The target was a bacterial lactoylglutathione lyase, and the binder was a minibinder of 63 residues. Every structure and outcome that follows was predicted by computer, and none has been tested in the laboratory.

Target sequence: MIHHVSVGTNDVDRARAFYDPLMALLGYRNVRDYPHSLDYGVTDVVFCVETPVNGERASAGNGVHICFEAADRETVREFYRLALKLGGTDEGAPGTRPNYDAHYYGAFVRDPDGNKIEAVTFVAK

Starting design: RVRFSEPARRIVDTLKAAMGDEPELRLTFPELEDEDGNYGRYRLELTKDPKTGEFRLKATRLN

Modelled complex:
């Protein structure tokens, strides 16, 4: 089991404006209120966004993405639409992808720092 | 009328800024915190008056 994942940002306030509503849509909370990091979870922190500890600029890893579970297909659609309004960029519209899994329904965006993220459900509605 | 916690109000304020020229935004949140610290499932319907720019929030508890 992965305990948590962290991605980098070069602007915590911009990242907060992007992630706070999106994580809330997925059922997470920012469980800590640190000035240089965002810490999302239900009880334990599972997803973090922070400036790099070494002081260098954050960058996205080529070929890396983080996938979040969504409750249903409408949540995947809401995630995608809201992410684009919040300054994300399109990396794959909501839809089925039968070559992945028969029940797959997911969407991909990049956050404002270029990190690729996905919301997915395998629930048939 | 529902009164939200400060973190939830910050989310609503972020949504207002993100609307741009869109007259309405409707989203379902599995858990938002009210002013008393209680969590509930909410449908938020945020509308913007095209003449005045004034926002109206309708929050419907679903559970």
């Amino acid at each position: 089991m992965i305990h948590h994942v962290s991605v980098g940002t070069n602007d915590v306030d911009r990242a907060r404006a992007f992630y706070d509503p999106l994580m809330a849509l997925l059922g997470y909370r920012n469980v800590r209120d640190y000035p240089h990091s965002l810490d999302y979870g239900v009880t334990d922190v599972v997803f973090c966004v922070e400036t790099p500890v070494n002081g260098e600029r954050a960058s996205a890893g080529n070929g890396v993405h983080i996938c979040f579970e969504a409750a249903d297909r409408e949540t995947v659609r809401e995630f995608y639409r809201l992410a684009l309004k919040l300054g994300g960029t399109d990396e794959g519209a909501p839809g089925t992808r039968p070559n992945y899994d028969a029940h797959y329904y997911g969407a991909f965006v990049r956050d404002p720092d270029g990190n690729k993220i996905e919301a997915v459900t395998f629930v048939a509605k | 009328r529902v009164r939200f916690s400060e973190p939830a109000r910050r989310i609503v304020d972020t949504l207002k800024a993100a609307m741009g020229d869109e007259p309405e935004l409707r989203l379902t949140f599995p858990e938002l915190e009210d002013e008393d610290g209680n969590y509930g499932r909410y449908r938020l319907e945020l509308t913007k008056d095209p003449k005045t720019g004034e926002f109206r929030l309708k929050a419907t508890r679903l559970n």

The binder lay against a largely helical patch of the target, mainly using its first helix and first strand. From the helix, Ile11 and Thr14 met the target around Pro21, while Leu15 and Ala18 reached the target's Leu82 and Lys85. From the strand, Leu27, Phe29 and the following Pro30 gathered around the target's Leu25. Salt bridges joined the binder's Glu22, Glu31 and Arg43 to the target's Lys85, Arg29 and Glu78, respectively.

Each new design was made from the best one so far, called the parent, and compared with it. Substitutions always refer to the binder.

## Design 1: positions 18 and 29

The first design carried Ala18→Pro/Phe29→Tyr. Ala18 had rested against the target's Lys85, and Phe29 against its Ala24 and Leu25. The pair was predicted to bind much more weakly, and no reliable binding position emerged. Proline lacks the backbone NH that a helix needs, and tyrosine brings a hydroxyl to a nonpolar contact, so either could have been responsible.

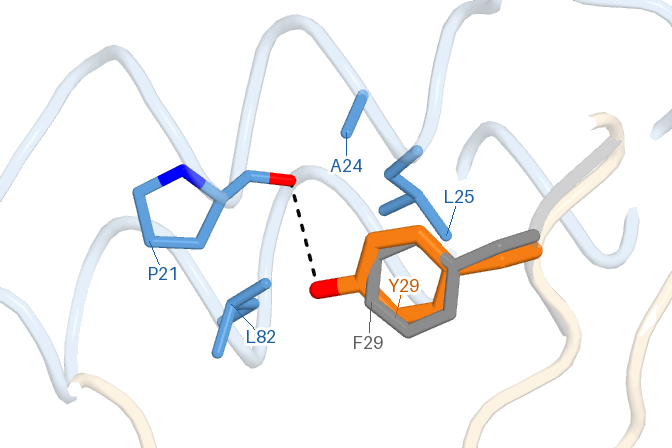
Phe29→Tyr near the target's Pro21, Ala24, Leu25 and Leu82, with the old side chain gray, the new one orange and target residues blue. Dashes in these pictures mark polar contacts in a single prediction; a bond that most other predictions lack is treated as absent in the text.

## Design 2: positions 27 and 29

Next came Leu27→Lys/Phe29→Tyr. Leu27 had touched the target's Leu25, Glu78 and Leu82, next to Phe29's contact with Ala24 and Leu25. Predicted binding was far weaker, again without a dependable pose. Lysine might pair with Glu78, but it would also put a charge beside the target's leucines. Its effect could not be separated from the tyrosine's.

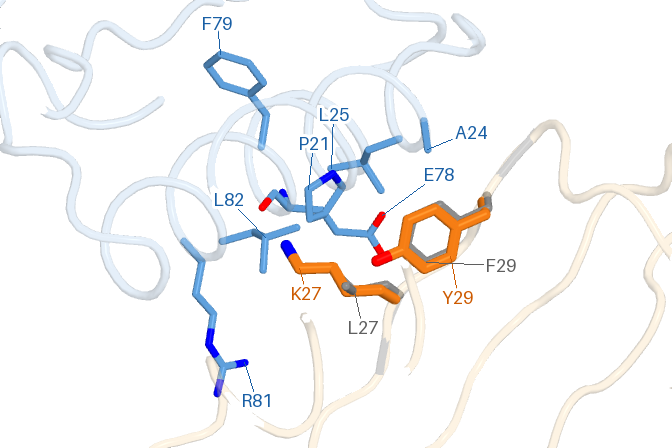
Leu27→Lys/Phe29→Tyr overlaid on the parent's pose, with target residues including Ala24, Leu25, Glu78 and Leu82.

## Design 3: position 29

Here Phe29→Tyr stood alone, adding just an oxygen to the ring that lay on the target's Ala24 and Leu25. This design was predicted to bind much more weakly and could not be placed with confidence. The tyrosine was thus enough to account for both earlier losses. Probably its hydroxyl lacked either room or a hydrogen-bond partner.

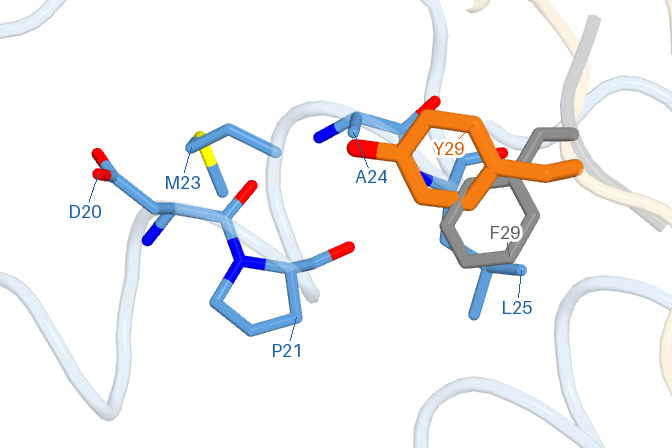
Phe29→Tyr overlaid on the parent's pose, near the target's Pro21, Ala24 and Leu25.

## Design 4: position 31

Glu31→Asn replaced a loop residue that had formed a salt bridge with the target's Arg29. The result was predicted to bind more tightly, and it became the parent. Asn31 lay against the target's Gly27 and hydrogen-bonded to its backbone. Exposed salt bridges often contribute little because water competes for both charges, so a short, neutral side chain reaching the backbone may have been the better fit.

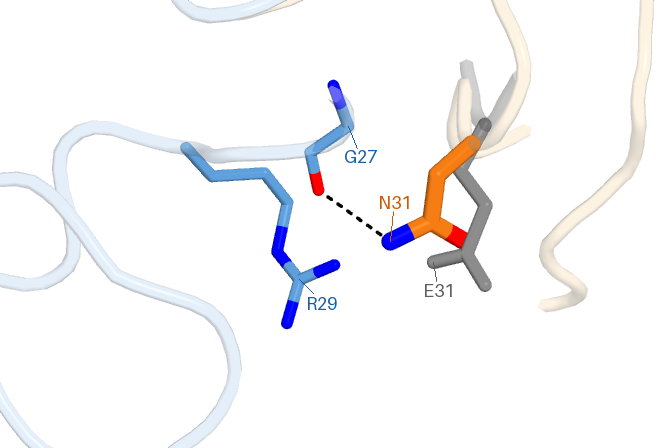
Glu31→Asn with the target's Gly27 and Arg29.

## Design 5: positions 22 and 29

Glu22→Phe/Phe29→Leu changed both the salt-bridge partner of the target's Lys85 and the ring on its Ala24 and Leu25. Much weaker binding was predicted. The binder shifted: Phe22 met the target's Arg81, Leu82 and Lys85, Leu29 moved to its Leu26, and the binder's helix slid toward the target's Ala24. The new contacts apparently could not replace the charge pair and the original fit, though neither substitution could be blamed alone.

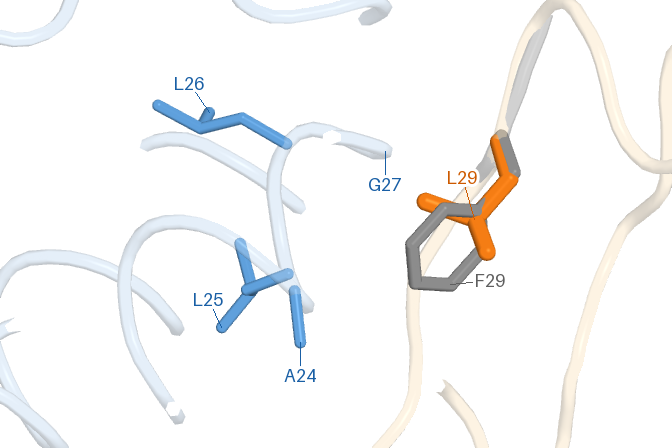
Phe29→Leu with the target's Ala24, Leu25, Leu26 and Gly27, the parent overlaid on the new pose.

## Design 6: positions 25 and 30

In Leu25→Gln/Pro30→Val, the binder's Leu25 had leaned on the target's Lys85, and Pro30 on the target's Leu25 and Gly27. This combination was expected to bind far more weakly. In a shifted pose, Gln25 found no lasting partner, Val30 met the target's Ala24 and Leu25, and Glu22 lost its salt bridge. The binder's Arg26 paired with the target's Glu78 but approached the like charge of Arg81. Losing leucine's nonpolar surface or proline's rigidity may have unseated the strand.

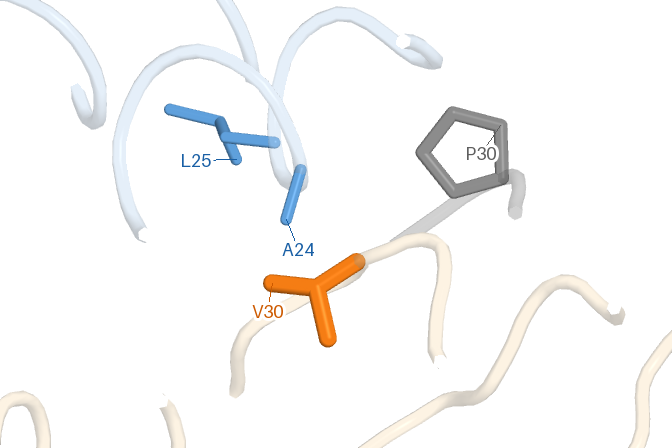
Pro30→Val with the target's Ala24 and Leu25, the parent overlaid on the new pose.

## Design 7: position 39

Tyr39→Phe removed the hydroxyl from a third-strand ring that lay against the target's Arg29. Predicted binding was essentially unchanged, and the parent was kept. Phe39 made the same contact, suggesting that the hydroxyl had added little.

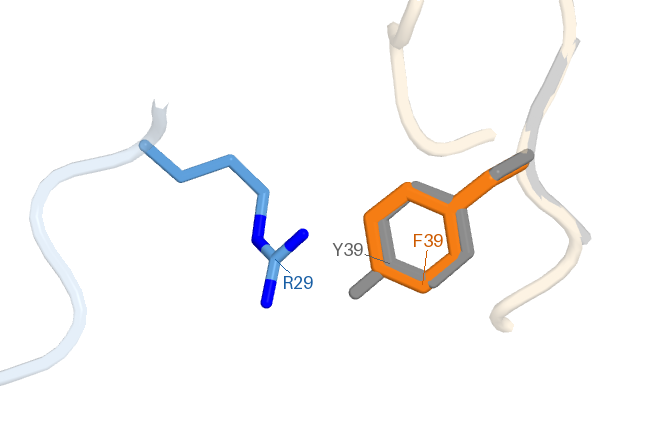
Tyr39→Phe beside the target's Arg29.

## Design 8: position 11

Ile11→Thr altered a helix residue that had covered the target's Asp20 and Pro21. It was predicted to bind more weakly. Thr11 kept Pro21 but no longer reached Asp20. Threonine branches like isoleucine but is smaller and more polar, so it probably covered this surface less well.

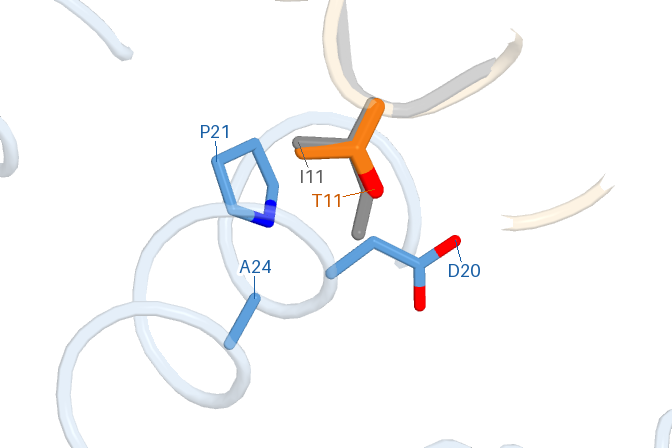
Ile11→Thr with the target's Asp20, Pro21 and Ala24.

## Design 9: positions 11, 31 and 43

Ile11→Leu/Asn31→Tyr/Arg43→His came as a set. In the parent, Ile11 touched the target's Asp20 and Pro21, Asn31 bonded to its Gly27, and Arg43 formed salt bridges with its Glu74 and Glu78. The prediction was for much weaker binding. Leu11 traded Asp20 for Ala24, Tyr31 only grazed Gly27 and Arg29, and His43 made no consistent contact. Although Ala18 now reached the target's Leu86, the lost hydrogen bond and salt bridges plausibly counted for more.

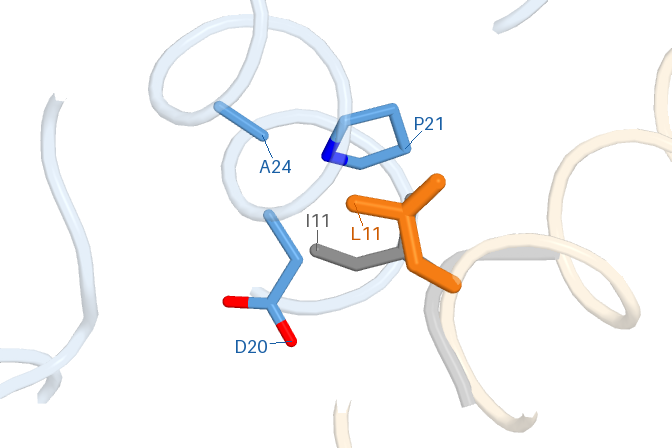
Ile11→Leu with the target's Asp20, Pro21 and Ala24.

## Design 10: positions 9, 22 and 39

Then came Arg9→Glu/Glu22→Asp/Tyr39→Phe. Arg9 had no regular partner on the target, Glu22 paired with its Lys85, and Tyr39 lay against its Arg29. Together these were predicted to bind more tightly, and all three were carried forward. Glu9 stayed clear of the target, Asp22 and Phe39 kept their predecessors' contacts, and Ala18 regained its starting contact with Lys85. The shorter acid may have held that lysine closer, but the charge reversal at position 9 could also have mattered.

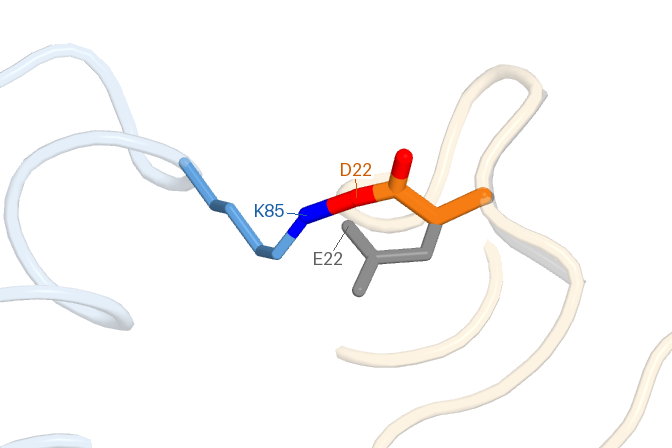
Glu22→Asp with the target's Lys85.

## Design 11: positions 11 and 29

Ile11→Val/Phe29→Met kept both sites nonpolar, one facing the target's Asp20 and Pro21, the other its Ala24 and Leu25. The design was predicted to bind far more weakly. Both new residues kept those partners and Leu15 gained the target's Pro21, but Leu27 lost the target's Leu25. Touching the same residues was evidently not enough. Perhaps the smaller valine or the flexible methionine filled its space less completely.

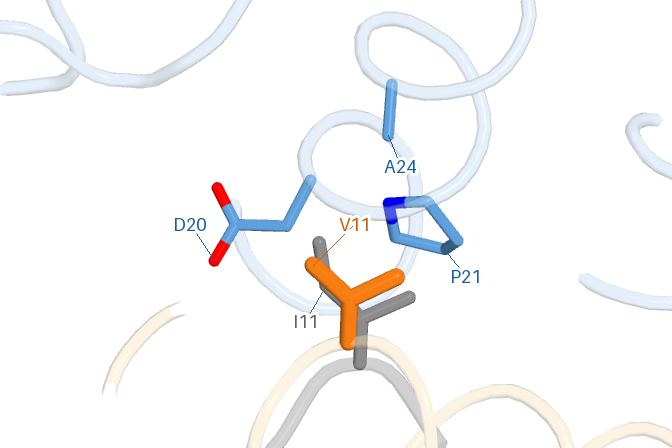
Ile11→Val with the target's Asp20, Pro21 and Ala24.

## Design 12: positions 11 and 22

Ile11→Gln/Asp22→Leu replaced the residue over the target's Asp20 and Pro21 and the acid paired with its Lys85. Binding was predicted to be much weaker, with no trustworthy pose. Glutamine put a polar group at a largely nonpolar contact, and leucine could not form a salt bridge. Either or both may have caused the loss.

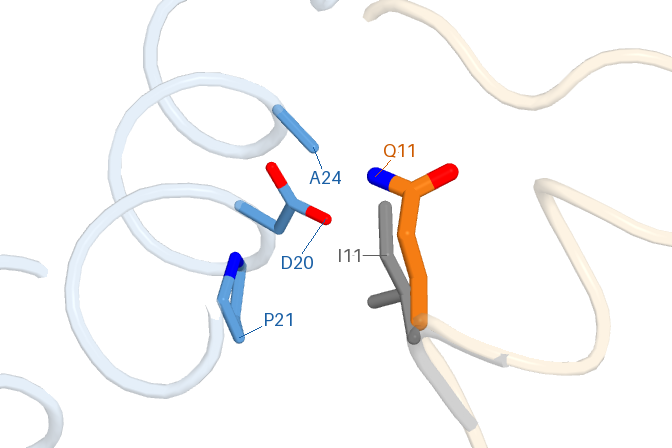
Ile11→Gln overlaid on the parent's pose, with the target's Asp20, Pro21 and Ala24.

## Design 13: position 29

Phe29→Arg exchanged the ring on the target's Ala24 and Leu25 for a long, charged side chain. This single substitution was predicted to bind much more weakly, and the binder's placement became uncertain. Alanine and leucine offer nothing to balance a charge, so covering the arginine there was probably costly.

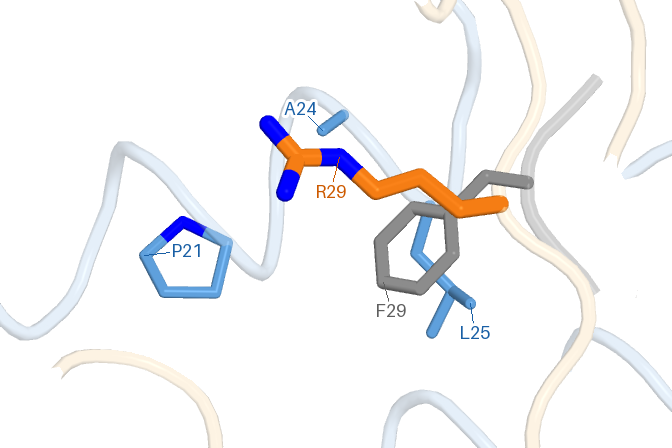
Phe29→Arg overlaid on the parent's pose, with the target's Pro21, Ala24 and Leu25.

## Design 14: positions 28 and 29

Thr28→Asn/Phe29→Leu changed adjacent strand residues. Thr28 had made a backbone hydrogen bond to the target's Glu78, while Phe29 covered its Ala24 and Leu25. Far weaker binding was predicted for the pair. Asn28 lost the bond and merely brushed the target's Leu25, though Leu29 kept the ring's partners. Leu15 gained the target's Pro21, but the binder's Leu25 left Lys85, and Leu27 left the target's Leu25 and Leu82. Asparagine favors strands less than threonine does, which, along with the missing ring, may have loosened this segment.

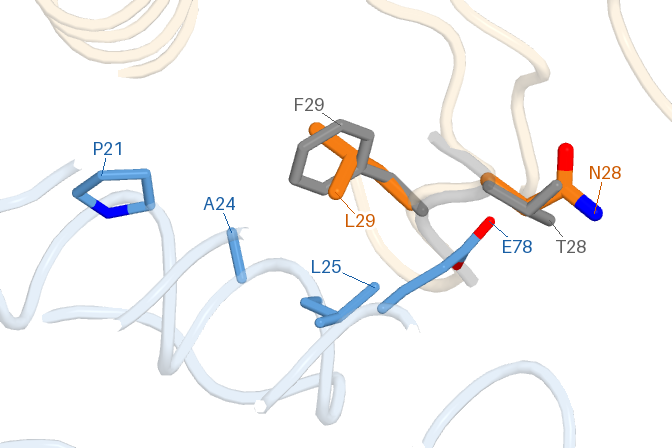
Thr28→Asn/Phe29→Leu with the target's Pro21, Ala24, Leu25 and Glu78.

## Design 15: positions 28 and 29

Thr28→Asn/Phe29→Val revisited the same sites, the backbone bond to the target's Glu78 and the ring over its Ala24 and Leu25. It too was predicted to bind much more weakly. Asn28 again lost the bond, and Val29 reached only Ala24. Leu15 picked up the target's Pro21, but Leu27 lost all its former partners. Valine was probably too short to stand in for the ring, though the asparagine clouded that inference.

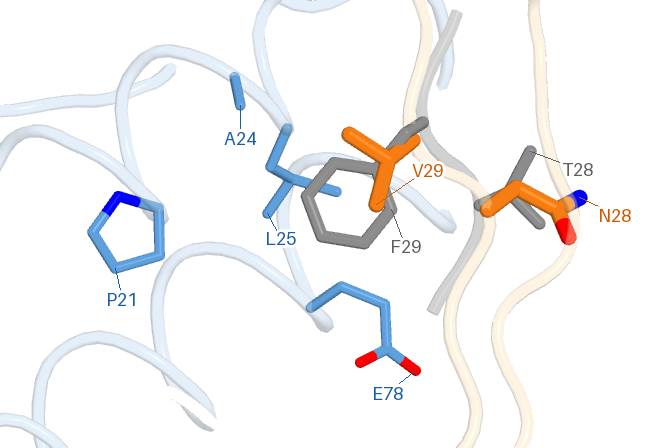
Thr28→Asn/Phe29→Val with the target's Pro21, Ala24, Leu25 and Glu78.

## Design 16: positions 8 and 40

Ala8→Val/Gly40→Ala involved a first-helix residue and a third-strand residue, neither in sustained contact with the target. The design was predicted to bind more tightly and became the parent. The new side chains also stayed off the target, while Leu15 gained contact with its Pro21. That contact had appeared in designs with weaker predicted binding too, so it did not explain the result. The added bulk may have firmed up the binder's own fold.

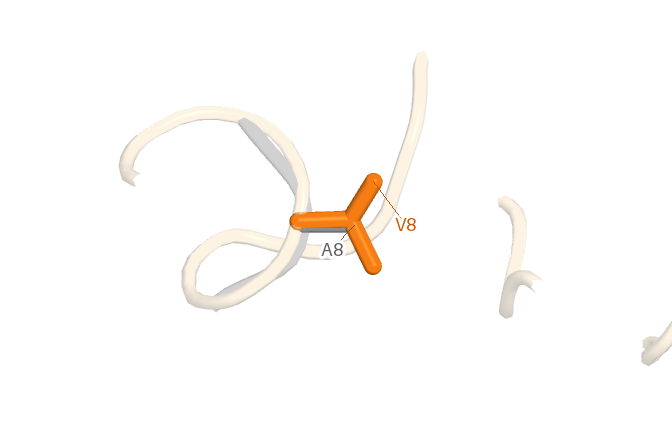
Ala8→Val, with no target residue near enough to be drawn.

## Design 17: positions 27 and 39

Leu27→Arg/Phe39→Arg replaced the residue among the target's Leu25, Glu78 and Leu82, and the ring against its Arg29. Predicted binding was much weaker, and no convincing pose was found. Arg27 would bring charge into a mostly nonpolar site, and Arg39 would face another arginine. Either could have been disruptive.

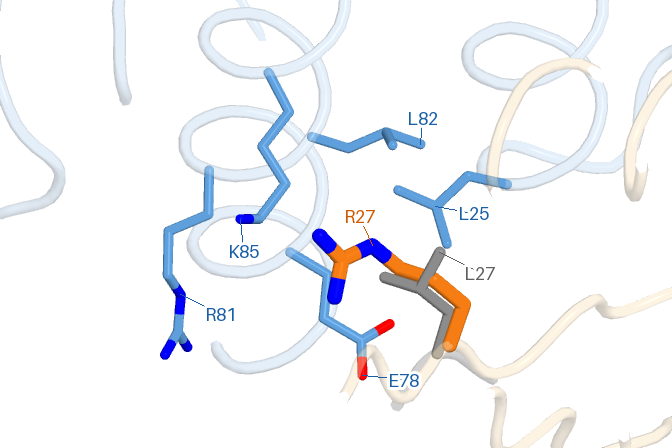
Leu27→Arg overlaid on the parent's pose, with the target's Leu25, Glu78, Arg81, Leu82 and Lys85.

## What the target asked of a binder

The best design was Design 16, carrying Ala8→Val/Arg9→Glu/Glu22→Asp/Glu31→Asn/Tyr39→Phe/Gly40→Ala. It was predicted to bind much more tightly than the starting design, with a confidently modelled interface.

Final sequence: RVRFSEPVERIVDTLKAAMGDDPELRLTFPNLEDEDGNFARYRLELTKDPKTGEFRLKATRLN

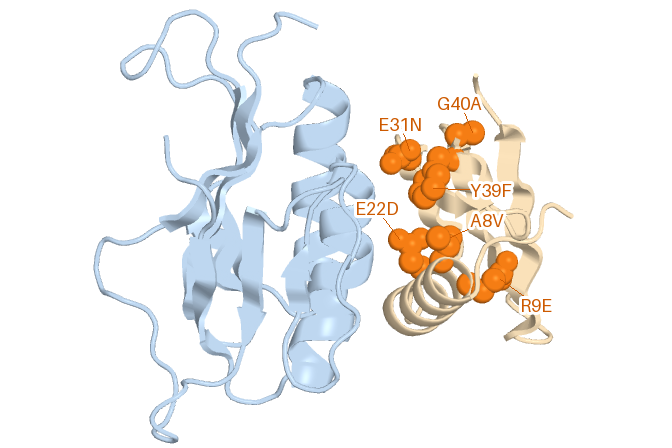
The final complex, with the target pale blue, the binder pale orange and side chains that differ from the start as orange spheres.

Above all, the predictions favored keeping a close nonpolar fit over the target's Pro21, Ala24, Leu25 and Leu82. The clearest preference was phenylalanine at binder position 29: tyrosine and arginine each sharply weakened predicted binding, and no design with leucine, methionine or valine there held up. Isoleucine at 11 was preferred to threonine. Leu25, Leu27, Thr28 and Pro30 also seemed worth keeping, though each was changed only alongside other substitutions.

Around that center, the favored designs had an acid at binder position 22 for the target's Lys85, arginine at 43 for its Glu78, and either aromatic ring tried at 39 for its Arg29. Asparagine was preferred to glutamate at 31, although its bond to the target's Gly27 was not among the final design's contacts. The predictions argued against adding polar or charged groups to the nonpolar center, or shrinking its side chains. The gains came from small changes at its rim and away from the interface.